The chemical problem at this site on the Archease domain-containing protein from a Deltaproteobacteria bacterium was how to cover a mixed surface. Aromatic rings, a proline and an isoleucine lay among glutamates, a lysine and exposed backbone, where a helix ended beside a long loop. A binder had to bury the greasy parts without stranding polar groups away from water.

Target sequence: MTEKTPDFEIVNHTADLGMLVRGKDLQDLFVSAATALAGLLARRNSNKPPTQVPISLEGEDLTDTFVRWLGEILYLFNGEGLLFTGVSKFTLSPPRYVEAIVLAAPYDPEKDEIVHEIKAVTYHQASVSQVSDGWEARVIFDL

Starting nanobody (VHH): QVQLQESGGGLVQPGGSLRLSCAASGTISSFILLGWYRQAPGKERELVASIFRRGRTHYAESVEGRFTISRDNVKNTLYLQMNSLKPEDTAMYYCRDIFSKSWGQGTQVTVSS

Co-folded model of the target and the binder:
Amino acid sequence: MTEKTPDFEIVNHTADLGMLVRGKDLQDLFVSAATALAGLLARRNSNKPPTQVPISLEGEDLTDTFVRWLGEILYLFNGEGLLFTGVSKFTLSPPRYVEAIVLAAPYDPEKDEIVHEIKAVTYHQASVSQVSDGWEARVIFDL
Amino acid sequence: QVQLQESGGGLVQPGGSLRLSCAASGTISSFILLGWYRQAPGKERELVASIFRRGRTHYAESVEGRFTISRDNVKNTLYLQMNSLKPEDTAMYYCRDIFSKSWGQGTQVTVSS
């Protein structure tokens, strides 16, 4: 399994947290965004092995699909205590269908650190756009 | 503001049982990770158990098999069932909303013969 360093930057907001993510293709964009979100949720100091979690979802368009993808990653953490670490399989059937096997590690409350309490992935100003050398996505999280 | 109110502490003999409760309220928090901590005289506050919203739990080694954490997400109430209590379990027990870093006032548990 390969860890990925995402290309992203934090976008400042008064009460919210925003993220601008780039990828060379849509798979890279989606996986990079999930990786960035995981880092915004927690700093992992433990070595617990990941579990595989199948995810299948369908959005109404590409942006909706992206937001729903991050929503699933957030739910794994907030609901199940499983922190995204990567994928073993990822397929995006354009423009709206994602089928993936996510790798996620159990949060260890004795060793790991919370970074942000993120309540939701929002649609506010959410976008996925093709740019000259890849893809770019913007998303705002509700804290 | 998160508000946490513990109850259920008391004096019990070794081998006995107690059930702690914590009522959690607040307009903003989703109570993602709730936990029980304890502080014995002369010691640092330590995690006893925690539970995520969908039920994934963690226990300190010293209490595993004897204590059970649970939660009711409708009532936002956290529980700790403490069985086979030992004198070394004597401590002030605190409820915590771990992600918001909010603490309750604590409830005393004393295990003595």

Numbering runs sequentially along each chain, not by an antibody scheme. Every structure and binding effect here came from prediction, so these are presumably reasonable guesses rather than measurements.

At the start, the binder's CDR2 lay against the helix end, around target Y75 and G79 to L82. CDR1 reached target N78, Y107, E117 and K119, while CDR3 met F77, I114 and E117. Framework residue L47 rested on target P109. Each round mutated the best design so far, called the parent sequence.

## Round 1: S29A

Binder S29, in CDR1, only grazed target E117. The S29A variant was predicted to leave the binder less able to bind the target.

A29 made no lasting target contact. So small a change in contacts hardly explained the result, though the serine hydroxyl may have helped shape the loop. The starting design remained the parent.

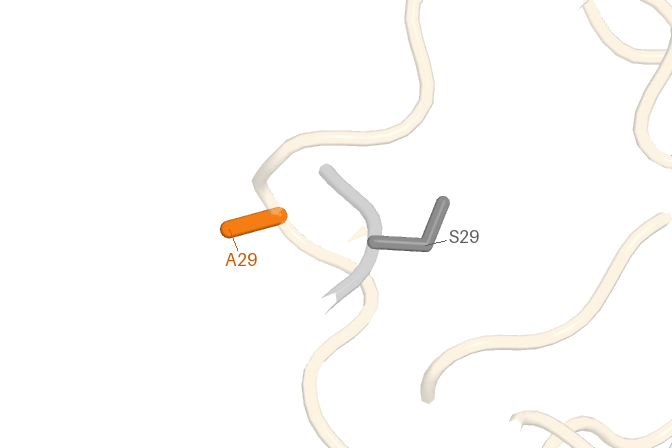
S29A with the old binder laid onto the new pose, old side chain gray and new one orange; target residues, blue in these close-ups, were too distant to draw. Throughout, dashed lines are the polar contacts of just the one model drawn; the description keeps to bonds found in a majority of the models.

## Round 2: I28V/S30N/L33F/S100G

In CDR1, I28 made a backbone hydrogen bond to target K119, and L33 leaned on target Y107. S30 and CDR3's S100 just brushed target E117. What these mutations produced, in the model, was much weaker binding.

The variant could not be placed reliably, so its contacts were unreadable and no single mutation could be blamed. It was dropped.

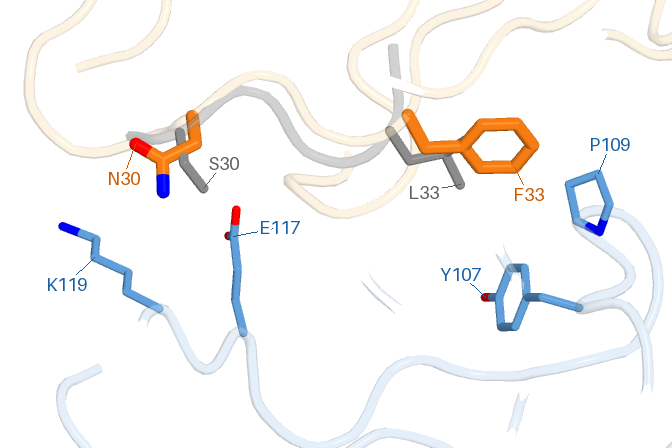
L33F and S30N with target Y107, P109, E117 and K119.

## Round 3: F52W/R53Q/T57A/I98F

In CDR2, F52 sat against target E80, G81 and Y107, and R53 skimmed N78 and G79. Neither T57 nor CDR3's I98 had a persistent target contact. This set seemed to help predicted binding, and it became the parent sequence.

W52 kept the old partners and added target F77, while F98 reached target P109. Q53 still only skimmed the surface, and A57 stayed clear. Binder S30 gained a backbone hydrogen bond to E117, although R56 lost its packing with L82 and H58 with E110. Larger rings plausibly buried more nonpolar surface, but this round alone could not apportion the credit.

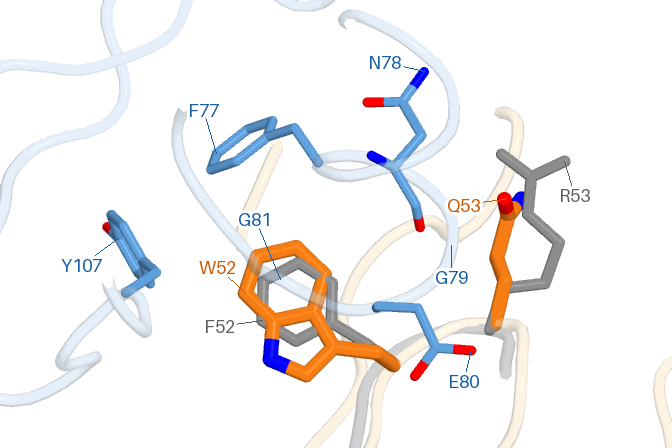
F52W and R53Q with target F77, N78, G79, E80, G81 and Y107.

## Round 4: S29D/S30R/W52S/F98W

Binder S29 lay at the edge of target E117, to which S30 made its backbone hydrogen bond. W52 covered F77, E80, G81 and Y107, and F98 lay on P109. Against the parent sequence, this variant lost heavily on computed affinity.

No trustworthy pose emerged. Shrinking tryptophan to serine would have uncovered a broad patch, and D29 might have repelled E117, but neither idea was tested separately. The parent stood.

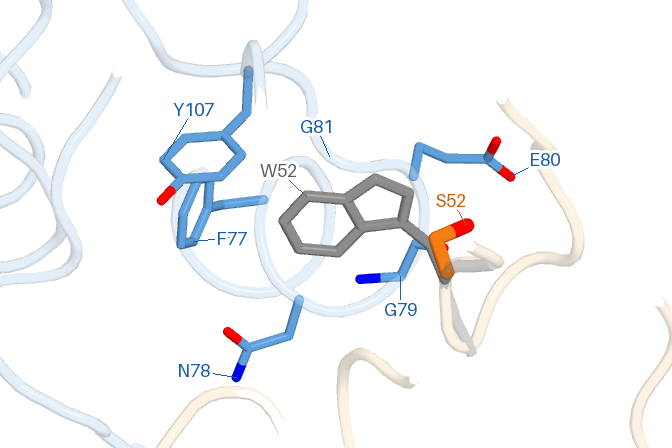
W52S laid onto the earlier design's pose, with target F77, N78, G79, E80, G81 and Y107.

## Round 5: F31W

Binder F31, in CDR1, had only marginal contact with target E117. Following F31W, the modelled complex showed impaired binding.

W31 found no steady partner. Binder S30 gained a hydrogen bond to E117 and Q53 settled against N78, but I28 lost its backbone bond to K119. The replacement may have shifted CDR1 without burying anything itself. F31 was kept.

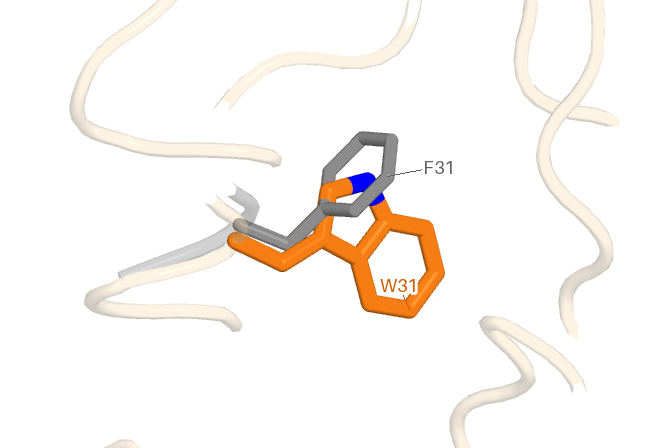
F31W, with no target residue near enough to draw.

## Round 6: Q53R

Binder Q53 lightly touched target N78 and G79, and this mutation restored the original arginine. For this binder, Q53R was predicted to hinder binding.

R53 made the same faint contacts, so these gave no explanation. Perhaps another positive charge beside binder R54 and R56 was unfavorable. The reversal did suggest that glutamine had contributed in round 3, and Q53 stayed.

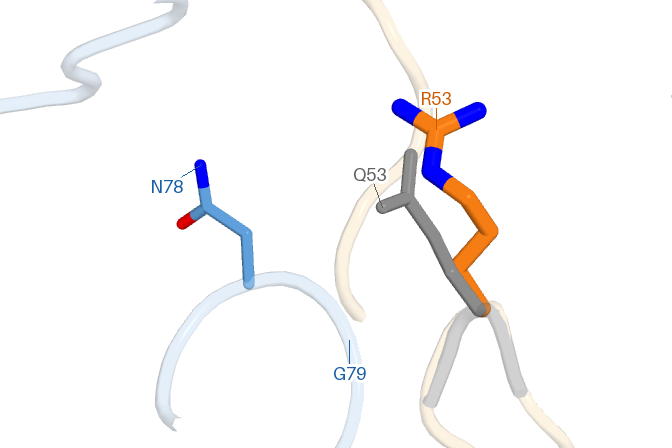
Q53R with target N78 and G79.

## Round 7: S29Y

Binder S29 still sat on the fringe of target E117. The S29Y variant was expected to be less able to bind the target.

Despite its size, Y29 also just grazed E117. Binder S30 picked up a hydrogen bond to that glutamate, which left the decline unexplained by contacts. The parent was unchanged.

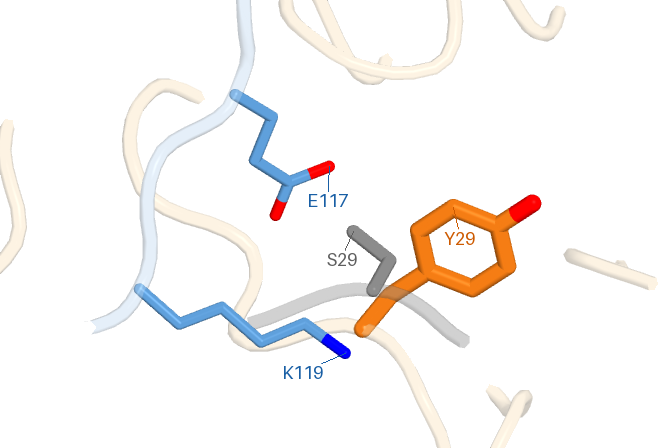
S29Y with target E117 and K119.

## Round 8: S29R

Here the same serine, with its glancing contact to target E117, became arginine. What S29R produced was weaker predicted binding.

R29 formed a salt bridge with E117, but the backbone hydrogen bonds from binder I28 to K119 and from S30 to E117 both disappeared. An exposed ion pair often gains little, because water already solvates both charges. With alanine, tyrosine and arginine all scoring below it, serine may simply have suited the loop's conformation, and it was retained.

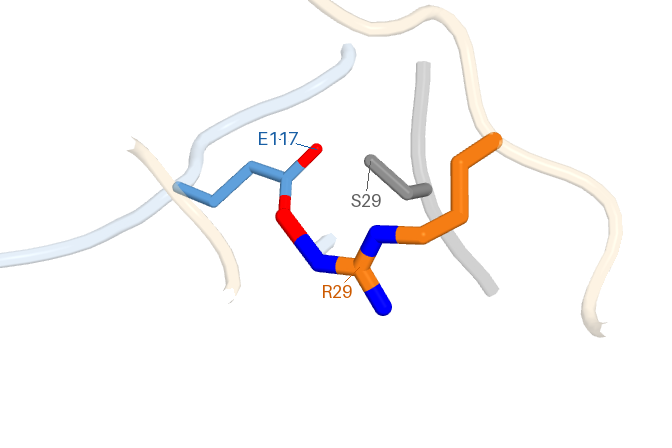
S29R with target E117.

## Round 9: S50V/W52F/H58R/F99Y

In CDR2, S50 brushed target P109, H58 brushed E110, and W52 spanned F77, E80, G81 and Y107. CDR3's F99 nestled against F77, I114 and E117. Together, these mutations seemed to hurt modelled binding badly.

V50 pressed on P109, F52 kept the tryptophan's partners and added N78, and R58 grazed P106 and Y107. Y99 touched I114, H116 and E117 but left F77. Binder Q53 gained a backbone hydrogen bond with N78 and R56 a salt bridge with E80, while the I28–K119 and R54–Y75 hydrogen bonds were lost.

The new contacts may have come with a poorer overall fit, perhaps because the added hydroxyl displaced ring 99. None of these mutations was kept.

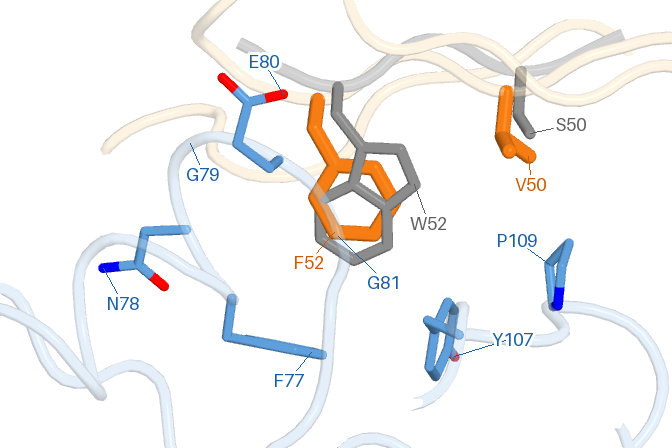
W52F and S50V with target F77, N78, G79, E80, G81, Y107 and P109.

## Round 10: I28R/I32P/L33N/F98Y

Binder I28 held its backbone bond to target K119, I32 rested against N78 and E117, L33 against Y107, and F98 against P109. Compared with the parent sequence, the variant lost on predicted affinity.

R28 traded the backbone bond for a salt bridge with E117, P32 nearly withdrew, and N33 lost contact. Y98 left P109 to lie against Y107 and I114, hydrogen bonding to Y107. Binder W52 added N78, but S30 lost its backbone bond. Weaker CDR1 packing probably outweighed the gains, and the set was discarded.

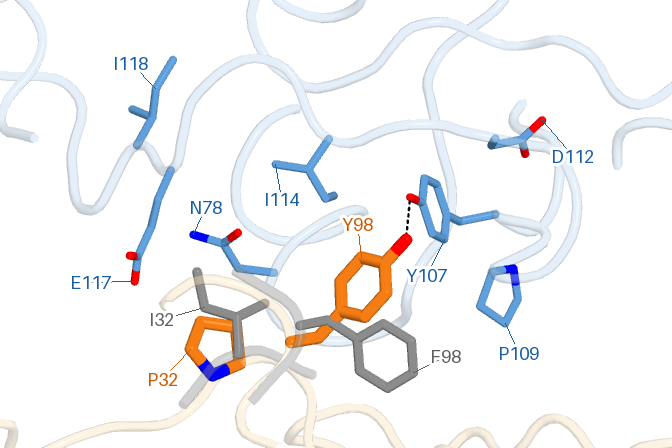
F98Y and I32P with target N78, Y107, P109, D112, I114, E117 and I118.

## Round 11: I28F/S29G/S30L/R54L

Binder I28 and S30 made their backbone bonds to target K119 and E117, with S29 just touching the latter. R54 lay against Y75 and G79, hydrogen bonded to Y75, paired backbone to backbone with G79, and formed a salt bridge with E80. Following these mutations, the complex showed impaired binding in the prediction.

F28 only skimmed K119, G29 made no contact, and L30 lay against E117 and K119. L54 kept the backbone bond and touched Y75, G79 and E80, but could supply neither side-chain polar interaction. Replacing polar bonds with grease beside charged residues was a likely cost in both loops. The parent carried on.

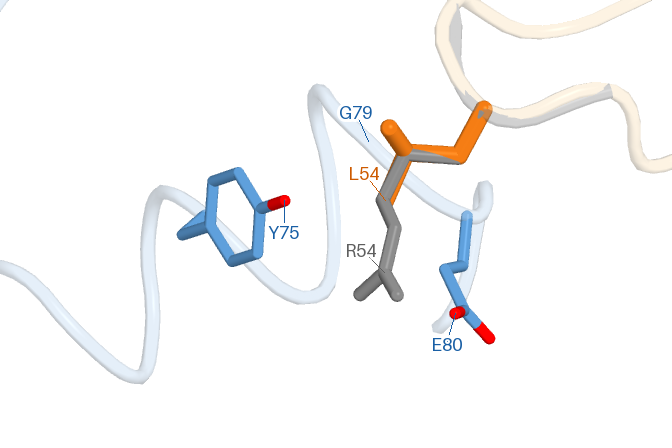
R54L with target Y75, G79 and E80.

## Round 12: I28L/F31I/L34I/S100R

Binder I28 had its backbone bond to target K119, F31 grazed E117, and L34 and S100 had no stable target contact. For this binder, the combination hindered computed binding.

L28, I31 and I34 all stayed off the target. R100 formed a salt bridge with E117 but also approached the like charge of K119. Binder Q53 gained packing on N78, while S30 lost its backbone bond. Repulsion and a disturbed CDR1 could both have contributed, and nothing was carried forward.

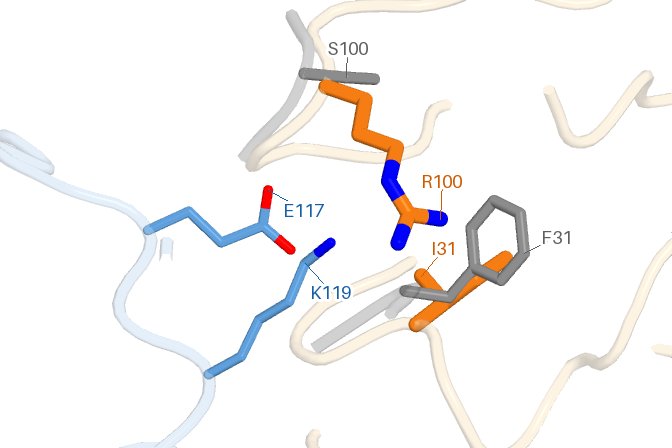
S100R and F31I with target E117 and K119.

## Round 13: L33Y

Binder L33, in CDR1, leaned on target Y107. The L33Y variant was predicted to leave the binder better able to bind the target, and it became the parent sequence.

Y33 kept Y107 and extended to P109. Aromatic faces stack well on proline rings, so the broader coverage was a plausible reason. Phenylalanine here had been part of the poor round 2 variant, but the accompanying mutations left it unclear whether the hydroxyl mattered.

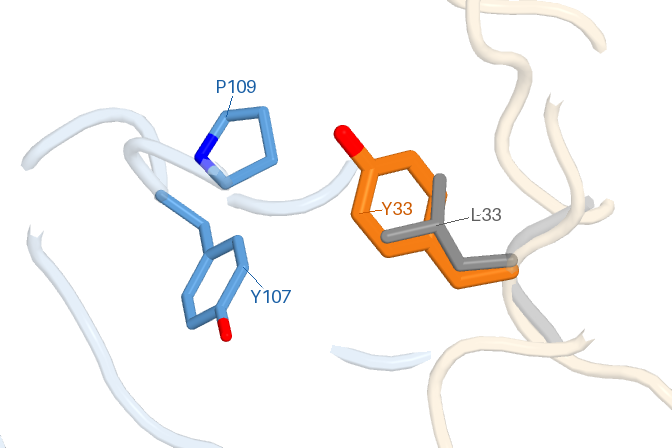
L33Y with target Y107 and P109.

## Round 14: Y33I/W52A/G55Q/F99Y

Binder Y33 covered target Y107 and P109, W52 covered F77, E80, G81 and Y107, and F99 met F77, I114 and E117. G55, in CDR2, brushed G79. What this set produced was far weaker predicted binding.

The model found no dependable arrangement. Removing both rings that met Y107 probably stripped away much of the packing, though G55Q and F99Y could also have mattered. The parent was kept.

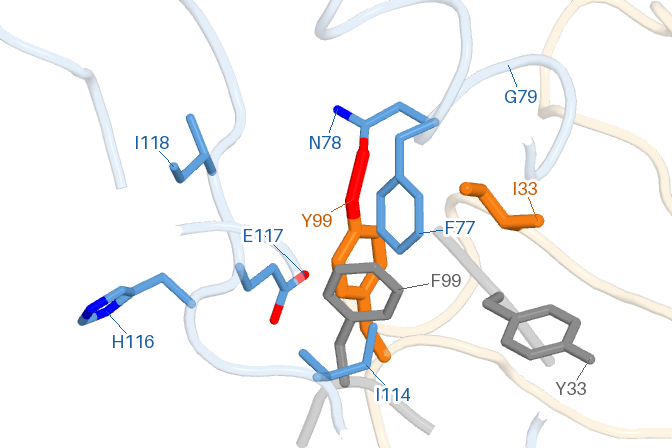
F99Y and Y33I with target F77, N78, G79, I114, H116, E117 and I118.

## Round 15: S29H/W52Q/R56N/F99A

Binder S29 grazed target E117 and R56 lay against E80. W52 and F99 shared target F77, with W52 also on E80, G81 and Y107, and F99 on I114 and E117. The mutations seemed to hurt predicted binding severely.

The pose was again too uncertain to read. Losing both rings around F77 was a reasonable but unisolated explanation, and the variant was dropped.

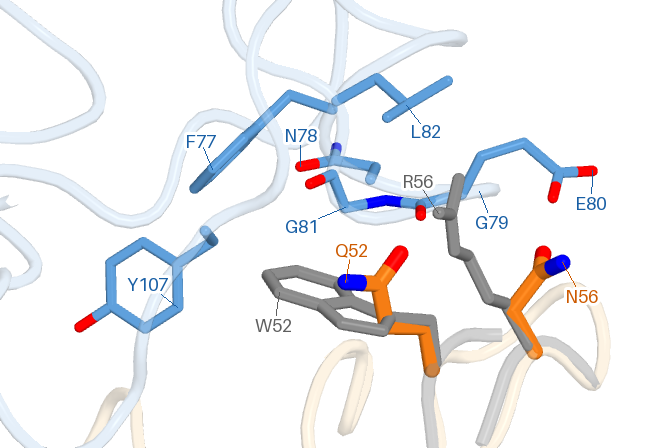
W52Q and R56N laid onto the earlier design's pose, with target F77, N78, G79, E80, G81, L82 and Y107.

## What the predictions favored

The best design was the round 13 variant, carrying L33Y/F52W/R53Q/T57A/I98F. Its interface was confidently modelled, and its predicted binding was far better than the start's.

Final sequence: QVQLQESGGGLVQPGGSLRLSCAASGTISSFIYLGWYRQAPGKERELVASIWQRGRAHYAESVEGRFTISRDNVKNTLYLQMNSLKPEDTAMYYCRDFFSKSWGQGTQVTVSS

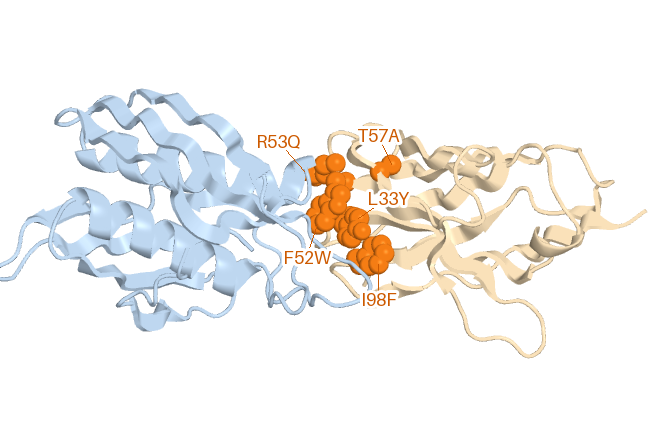
The final complex, target pale blue and binder pale orange, with side chains that differ from the start as orange spheres.

The predictions favored aromatic coverage of target F77, Y107, P109 and I114, supplied by binder Y33, W52, F98 and F99 with support from L47. Of these, only Y33 was shown to help on its own. Every variant that replaced W52 or F99 fared far worse, although always alongside other mutations.

Around those rings, the favored design used R54 to engage target Y75, G79 and E80, with R56 resting on E80 and neutral glutamine preferred to arginine at 53. CDR1 did best with I32 against N78 and E117, S29 and F31 left alone, and the backbone bonds from I28 to K119 and S30 to E117 intact.

The predictions argued against shrinking the central rings, adding bulk at 29 or 31, and chasing target E117 with arginine. Arginines at 28, 29 and 100 each made that salt bridge, yet each came in a variant that lost CDR1's backbone bonds and was predicted to bind more weakly.